# Side-chain replacements in a minibinder against tubulin polymerization promoting protein

The site on tubulin polymerization promoting protein posed a problem of mixed chemistry. Its largely helical surface set hydrophobic side chains among charged and polar ones, and a polar group loses water when covered, a cost that a binder has to repay.

Target sequence: MRPHNEQSRDRTSKRLSTESNGTSDGGMGSSTPVELTALEESFRRFAIHGDTRATGKDMHGKNWSKLCKDCGVIDGKNITLTDVDIVFSKVKKKSCRTITYDEFKVALGELARKKYKEKSGEDAEAEVFKLIEGKGPSSQELRGLLPLRPSAV

Starting binder sequence: SPEEEYYRREYLKAIRRLLRLLIERGLDYTQEEVVERYGHRPEEYSARELVRRARKFYRDFQQ

Predicted structure:
């Protein structure tokens, strides 16, 4: 019935939340309130990770990178650690050290094209969004965890 | 051993160069985070190989 609409795809994580709107009156669902999608929720969860002063509005490069690692955007084939760091530097404003949610989506679009070379840009982007939706930072937060317990050398 | 000490120092230098470049580009990592991120695995790689890898990451990112 309304199986496809760009708005639902834009919200990548929200299109199913209104399944039970159940209004026989004509649940056009066109009154899409501004609410957090699963993608934006994931963005915020990663953006505040490890920093109690963070507001969740902007994401620092290391949180961006951790997101790409934890969510599997970095795959050891088409997307490397270097790729995600380069894209962050590319999409952020020069005077800033963070990216906004809108810039975050732009960065994902660029990585998506590299990750899913055989798909259209829109399909590739949707695949990458799916990787991230519903995710939060792993407990492997790495406050210097791995290298701080080296051998005695 | 002097050889092991040499490569360990070179590794730290390479990591610090990479860290500086990353920070310059807006990526505020700590040194520990760079080491973890760019694959410090003593049991998988010799110190000499770790130097080679760190220098490669620098070149790849510098462009």

The binder had 63 residues and three helices. Each round made one or more replacements in the best design so far, called the reference. Structures and binding outcomes alike were computer predictions, not measurements.

## Round 1: L27→D

L27→D was predicted to make a far worse binder. In the loop after the binder's first helix, L27 had rested against target G61, D85 and F88. With aspartate, the model found no reliable binding pose. The replacement probably removed hydrophobic contact while bringing a negative charge up to target D85.

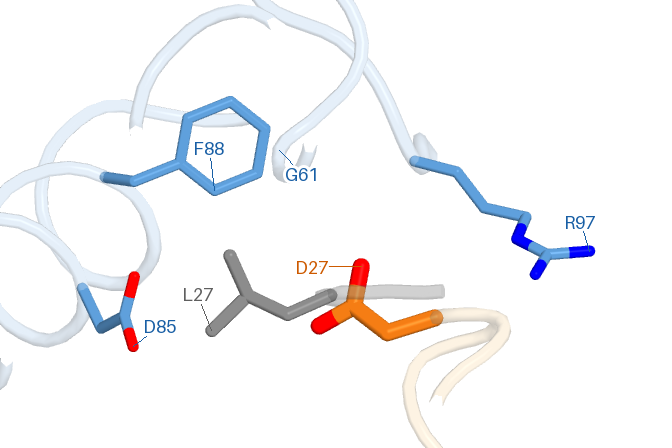
L27→D, with the old side chain in gray, the new one in orange, and target G61, D85, F88 and R97 in blue. These views use one predicted model apiece and draw its polar contacts as dashes; the description keeps to bonds found in a majority of the models.

## Round 2: D60→Q

With D60→Q, the binder was expected to bind much as before. In its third helix, D60 had only grazed target T82 and I86, whereas glutamine packed against T82. Neither that contact nor the loss of charge seemed to matter much, and the starting design remained the reference.

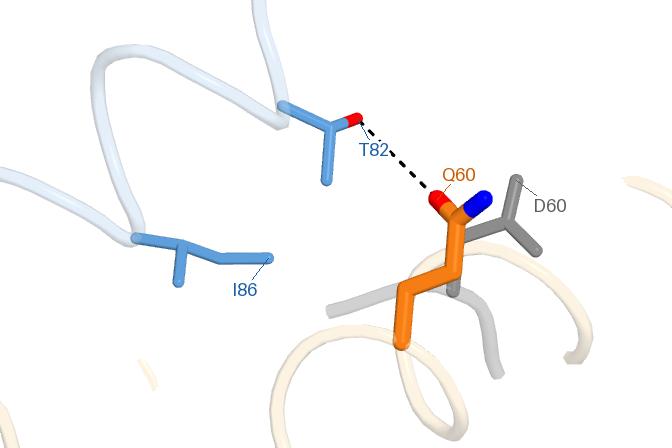
D60→Q beside target T82 and I86.

## Round 3: L27→S

Carrying L27→S, the binder was predicted to bind far less readily. It could not be placed with confidence, and serine was probably too small and polar to cover target G61, D85 and F88 as leucine had. Since serine is uncharged, repulsion alone could not explain both results at this position.

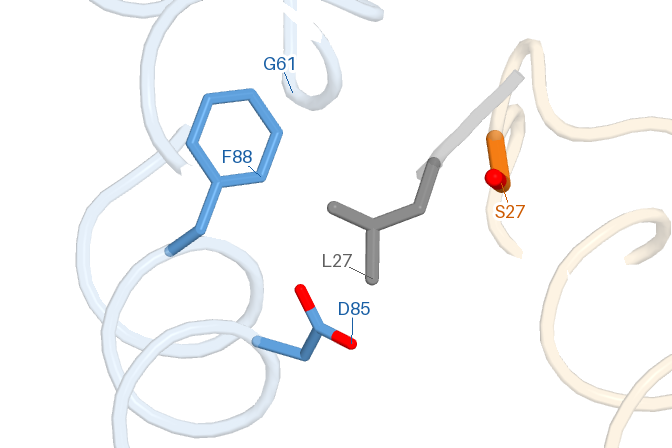
L27→S with target G61, D85 and F88.

## Round 4: L27→F

The model estimated that L27→F greatly diminished binding. Phenylalanine kept the position hydrophobic, yet no convincing complex emerged. Together with aspartate and serine, this suggested that the space beside target G61 and F88 selected for shape too, suiting a branched leucine better than a larger, flat ring.

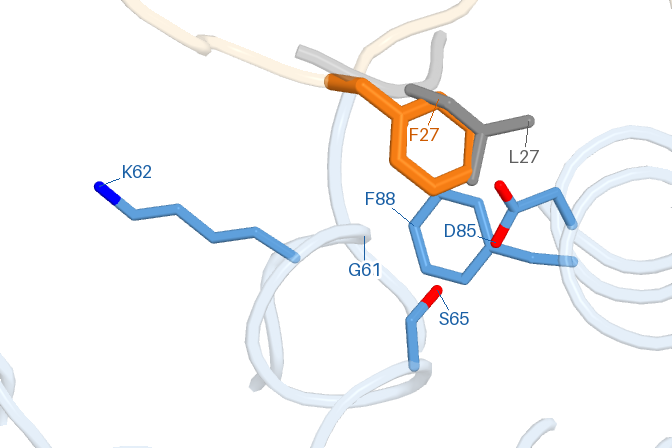
L27→F among target G61, K62, S65, D85 and F88.

## Round 5: R8→Y, L22→Y, E32→F, F57→W

With R8→Y, L22→Y, E32→F and F57→W, the binder's modelled grip was much worse. Its R8 (first helix) and E32 (second helix) had made no lasting target contact, while L22 (first helix) had brushed target D85 and F57 (third helix) target T82. The added aromatic bulk may have crowded the interface or the binder's own fold, but the pose was uncertain and no replacement could be singled out.

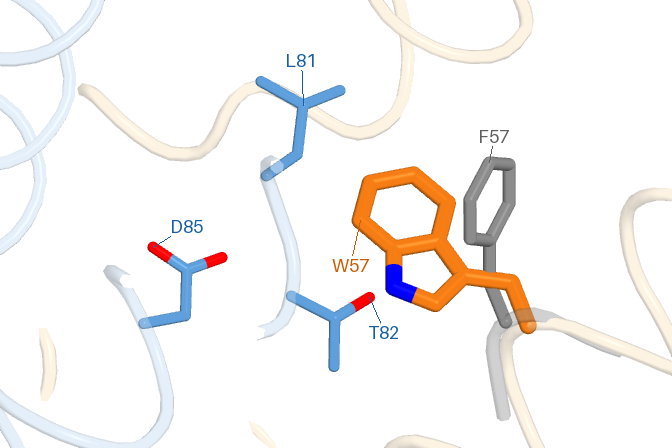
F57→W near target L81, T82 and D85, with the variant laid onto the earlier pose.

## Round 6: G26→Y

G26→Y gave a far poorer binder in the prediction. This loop glycine, next to binder L27, had lightly touched target F88, K92 and R97, and the variant had no dependable pose. Glycine permits backbone angles that other residues disfavor, so tyrosine may have distorted the turn or simply lacked room.

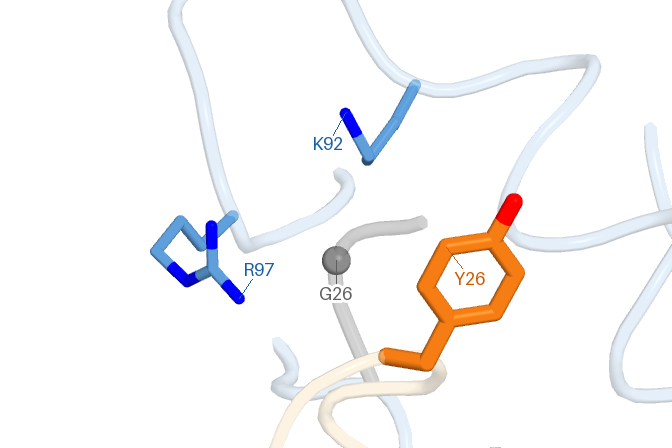
G26→Y near target K92 and R97, overlaid on the earlier pose.

## Round 7: L19→R

With L19→R, the binder was expected to bind the target more avidly. Neither leucine nor arginine at this first-helix position made steady contact with the target, so the contacts did not explain the gain. The variant became the reference, and R19 was carried forward.

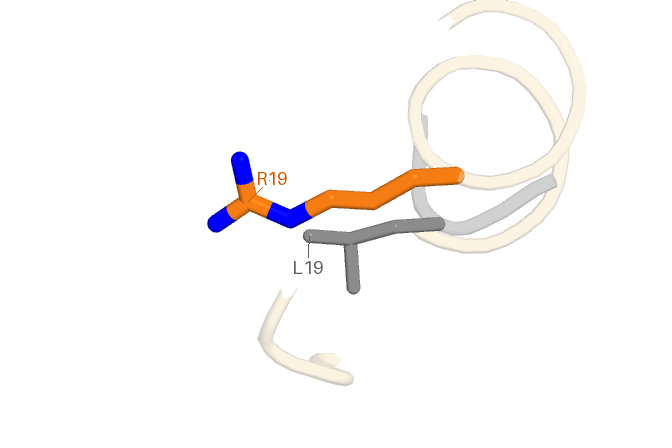
L19→R, with no target residue close enough to be drawn.

## Round 8: L27→D

Given L27→D again, now alongside R19, the binder was predicted to bind far less readily than the reference. Leucine's packing against target G61, D85 and F88 once more gave way to an uncertain pose. Whatever R19 contributed, it apparently could not offset an acid in place of this leucine.

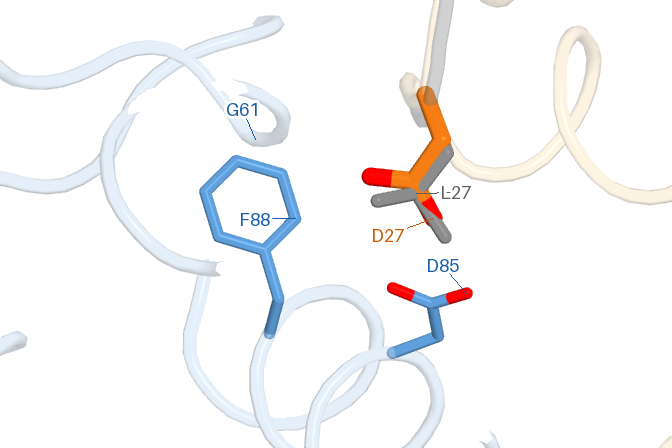
L27→D with target G61, D85 and F88, overlaid on the earlier pose.

## Round 9: D28→N, Y29→R, E36→G, H40→Y

The model estimated that D28→N, Y29→R, E36→G and H40→Y together sharply reduced binding. In the binder's first loop, D28 had formed a salt bridge with target R97 and a backbone hydrogen bond to K62. Its neighbor Y29 had lain against target K62 and D85, hydrogen-bonding to the latter. Binder E36 had packed against target L145, while H40, in the next loop, had no steady partner.

No reliable pose remained. Neutralizing D28, losing the tyrosine or putting a flexible glycine in the second helix could each have contributed.

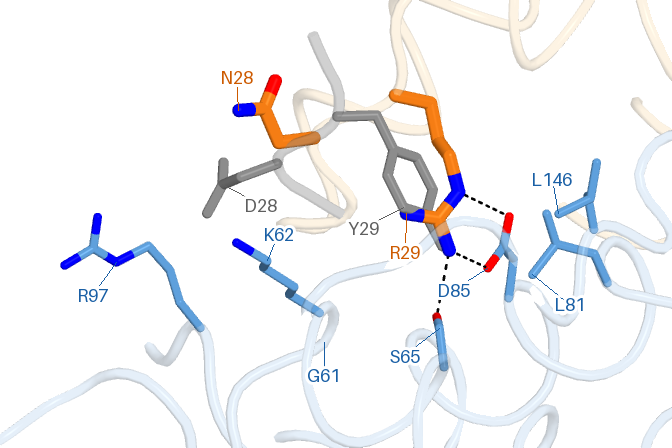
Y29→R and D28→N amid target residues including K62, D85 and R97.

## Round 10: G26→E, Y29→L, E36→F, H40→M

With G26→E, Y29→L, E36→F and H40→M, the computed grip was far weaker, and the binder's placement was unresolved. Leucine could not reproduce the hydrogen bond from binder Y29 to target D85, and the loop again lost its glycine. Either was a plausible cause, though neither was separated from the replacements at binder positions 36 and 40.

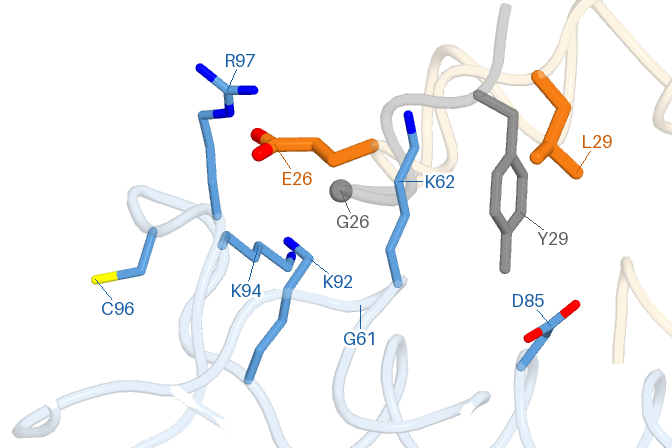
Y29→L and G26→E amid target residues including K62, D85, K92 and R97.

## Round 11: D28→H, E32→W, E33→F, R37→N

D28→H, E32→W, E33→F and R37→N made a much worse binder by the model's estimate. Binder D28 had paired with target R97, and in the second helix E33 had paired with target K62 and R37 with target D85. R37 had also hydrogen-bonded to target S65 and leaned on L81, whereas binder E32 had no regular contact. Losing these salt bridges together may explain why no credible pose was found, but their individual worth remained unknown.

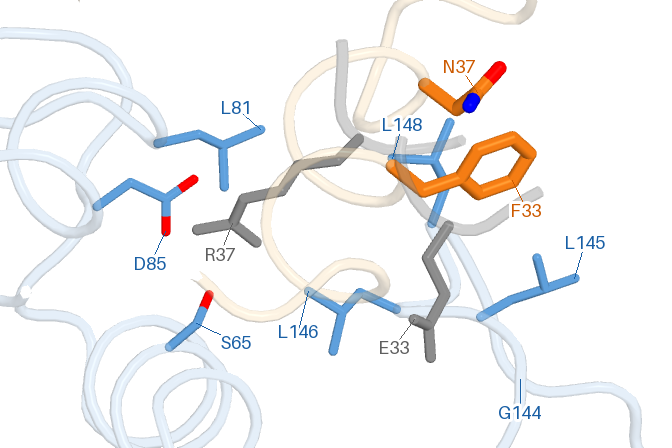
E33→F and R37→N overlaid on the earlier pose, near target residues including S65, L81, D85 and L145.

## Round 12: T30→L

With T30→L, the binder was expected to bind far less avidly. The variant lacked a trustworthy pose, although this loop threonine had made no steady target contact, so the contacts offered no explanation. Threonine often caps the start of a helix, and T30 may have played such a structural role within the binder.

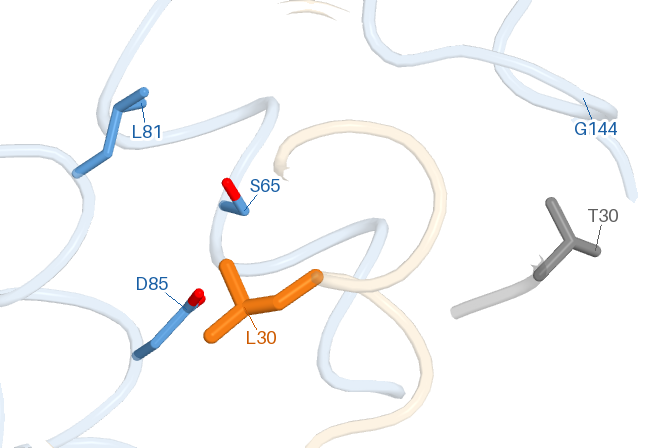
T30→L with target S65, L81, D85 and G144, overlaid on the earlier pose.

## Round 13: F61→I

Carrying F61→I, the binder was predicted to bind more readily. In its third helix, phenylalanine had packed against target D85 and I86, while isoleucine met T82 in a shifted pose. Binder L22 gained packing against target D85, binder D28 gained packing against target R97, and binder Y29 added a hydrogen bond to target S65. The smaller side chain may have let the whole binder settle more favorably. I61 joined R19 in the reference.

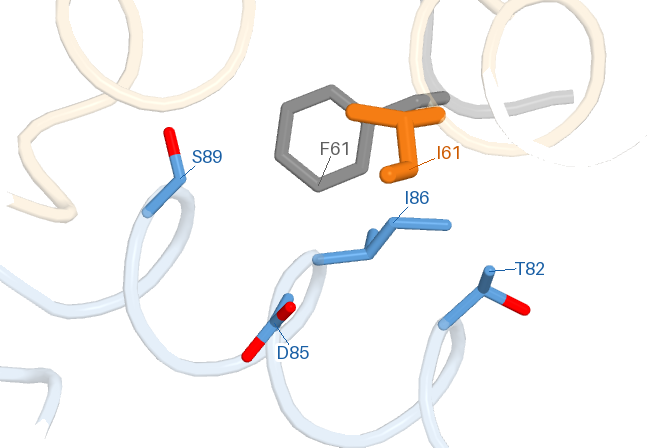
F61→I with target T82, D85, I86 and S89.

## Round 14: I61→V

The model estimated that I61→V greatly weakened binding. The pose moved again, and where isoleucine had packed against target T82, valine only skimmed I86. Smaller was therefore not always better: isoleucine seemed to lie between a ring that was too bulky and a valine with too little reach. The reference kept I61.

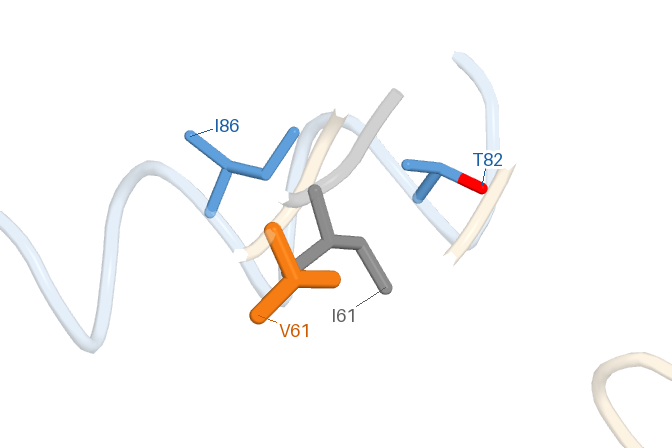
I61→V beside target T82 and I86.

## Round 15: I15→L, H40→L, F57→Y, D60→A

With I15→L, H40→L, F57→Y and D60→A, the binder's predicted grip improved. In the third helix, Y57 packed against target T82 as phenylalanine had, and A60 lay against target I86 where aspartate had met T82. Binder position 15, in the first helix, had no steady contact either way, and loop position 40 lost a faint touch on target P147.

The pose shifted. Binder R25 exchanged its backbone hydrogen bond to target S89 for a side-chain one and packed against K92, while binder Y38 gained packing against target D85. The packing that binder L22 and D28 had gained in round 13 was lost. Alanine may have suited the hydrophobic target I86 better than an acid, but no replacement was tested alone. All four entered the reference.

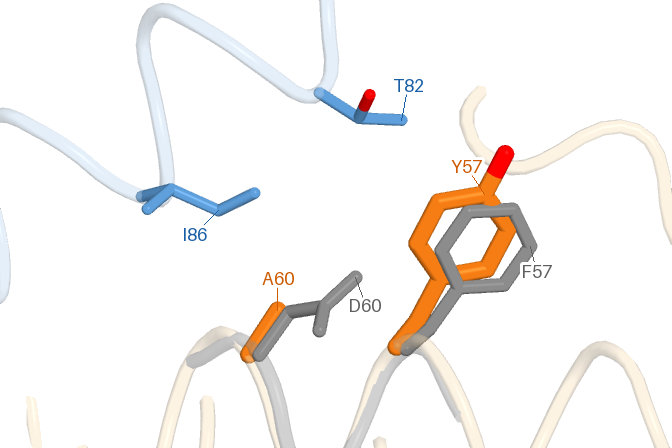
D60→A and F57→Y beside target T82 and I86, with the old binder laid onto the new pose.

## Round 16: Y38→F

Y38→F was predicted to give a much weaker binder. In the binder's second helix, Y38 had packed against target T82 and D85 and hydrogen-bonded to D85. Phenylalanine, lacking the hydroxyl, lay against T82 and I86 in a shifted pose, and binder I61 lost its packing against target D85. The hydroxyl probably mattered because a partly covered carboxylate needs hydrogen-bond donors in place of water. The replacement was not kept.

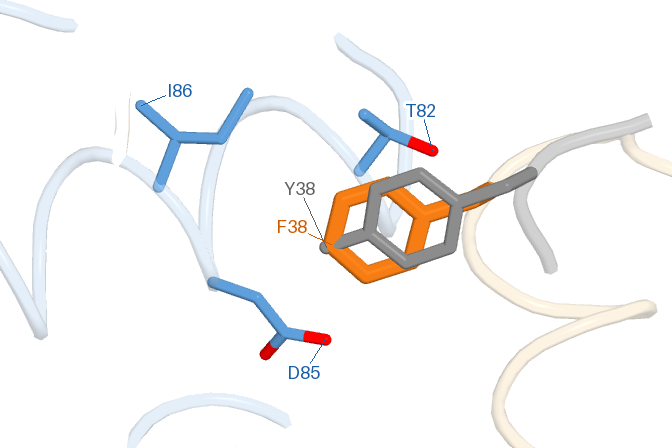
Y38→F with target T82, D85 and I86.

## The best design

The reference from round 15 ranked highest, with predicted binding far better than the start and a confidently modelled interface. It carried I15→L, L19→R, H40→L, F57→Y, D60→A and F61→I.

Final binder sequence: SPEEEYYRREYLKALRRLRRLLIERGLDYTQEEVVERYGLRPEEYSARELVRRARKYYRAIQQ

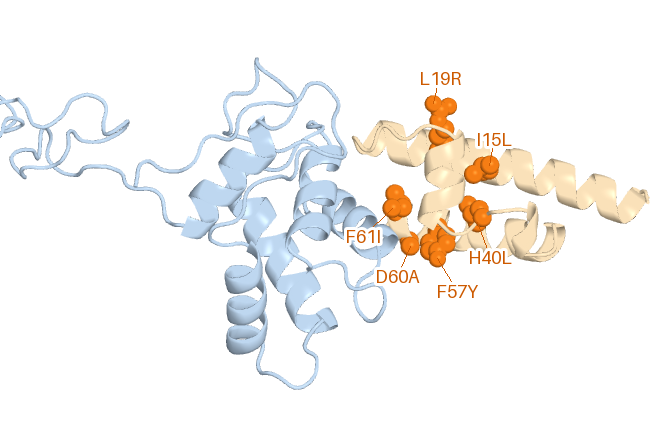
The whole final complex, with the target pale blue, the binder pale orange and side chains that differ from the start as orange spheres.

## What the target wanted from a binder

The predictions favored surrounding target D85 with polar partners: hydrogen-bonding tyrosines at binder positions 29 and 38, and a salt-bridging arginine at 37, despite its closeness to the like-charged target K69. Of these, only Y38 was tested alone. Nearby, target R97 took a salt bridge from binder D28 and a backbone hydrogen bond from binder I23, while binder R25 engaged target S89 and K92.

Hydrophobic positions appeared to need a close fit. The predictions favored leucine at binder position 27, against target G61, D85 and F88, and isoleucine at 61, finally against target D85 and I86. Binder Y57 and A60 covered target T82 and I86 but were favored only as part of a group, and binder R19 helped without steady contact.

The predictions argued against aspartate, serine or phenylalanine at binder position 27, valine or phenylalanine at 61, removing the Y38 hydroxyl, and stripping several salt bridges at once. They also favored keeping the binder's loop residues G26 and T30, where bulkier side chains were costly even though the originals made little or no contact with the target.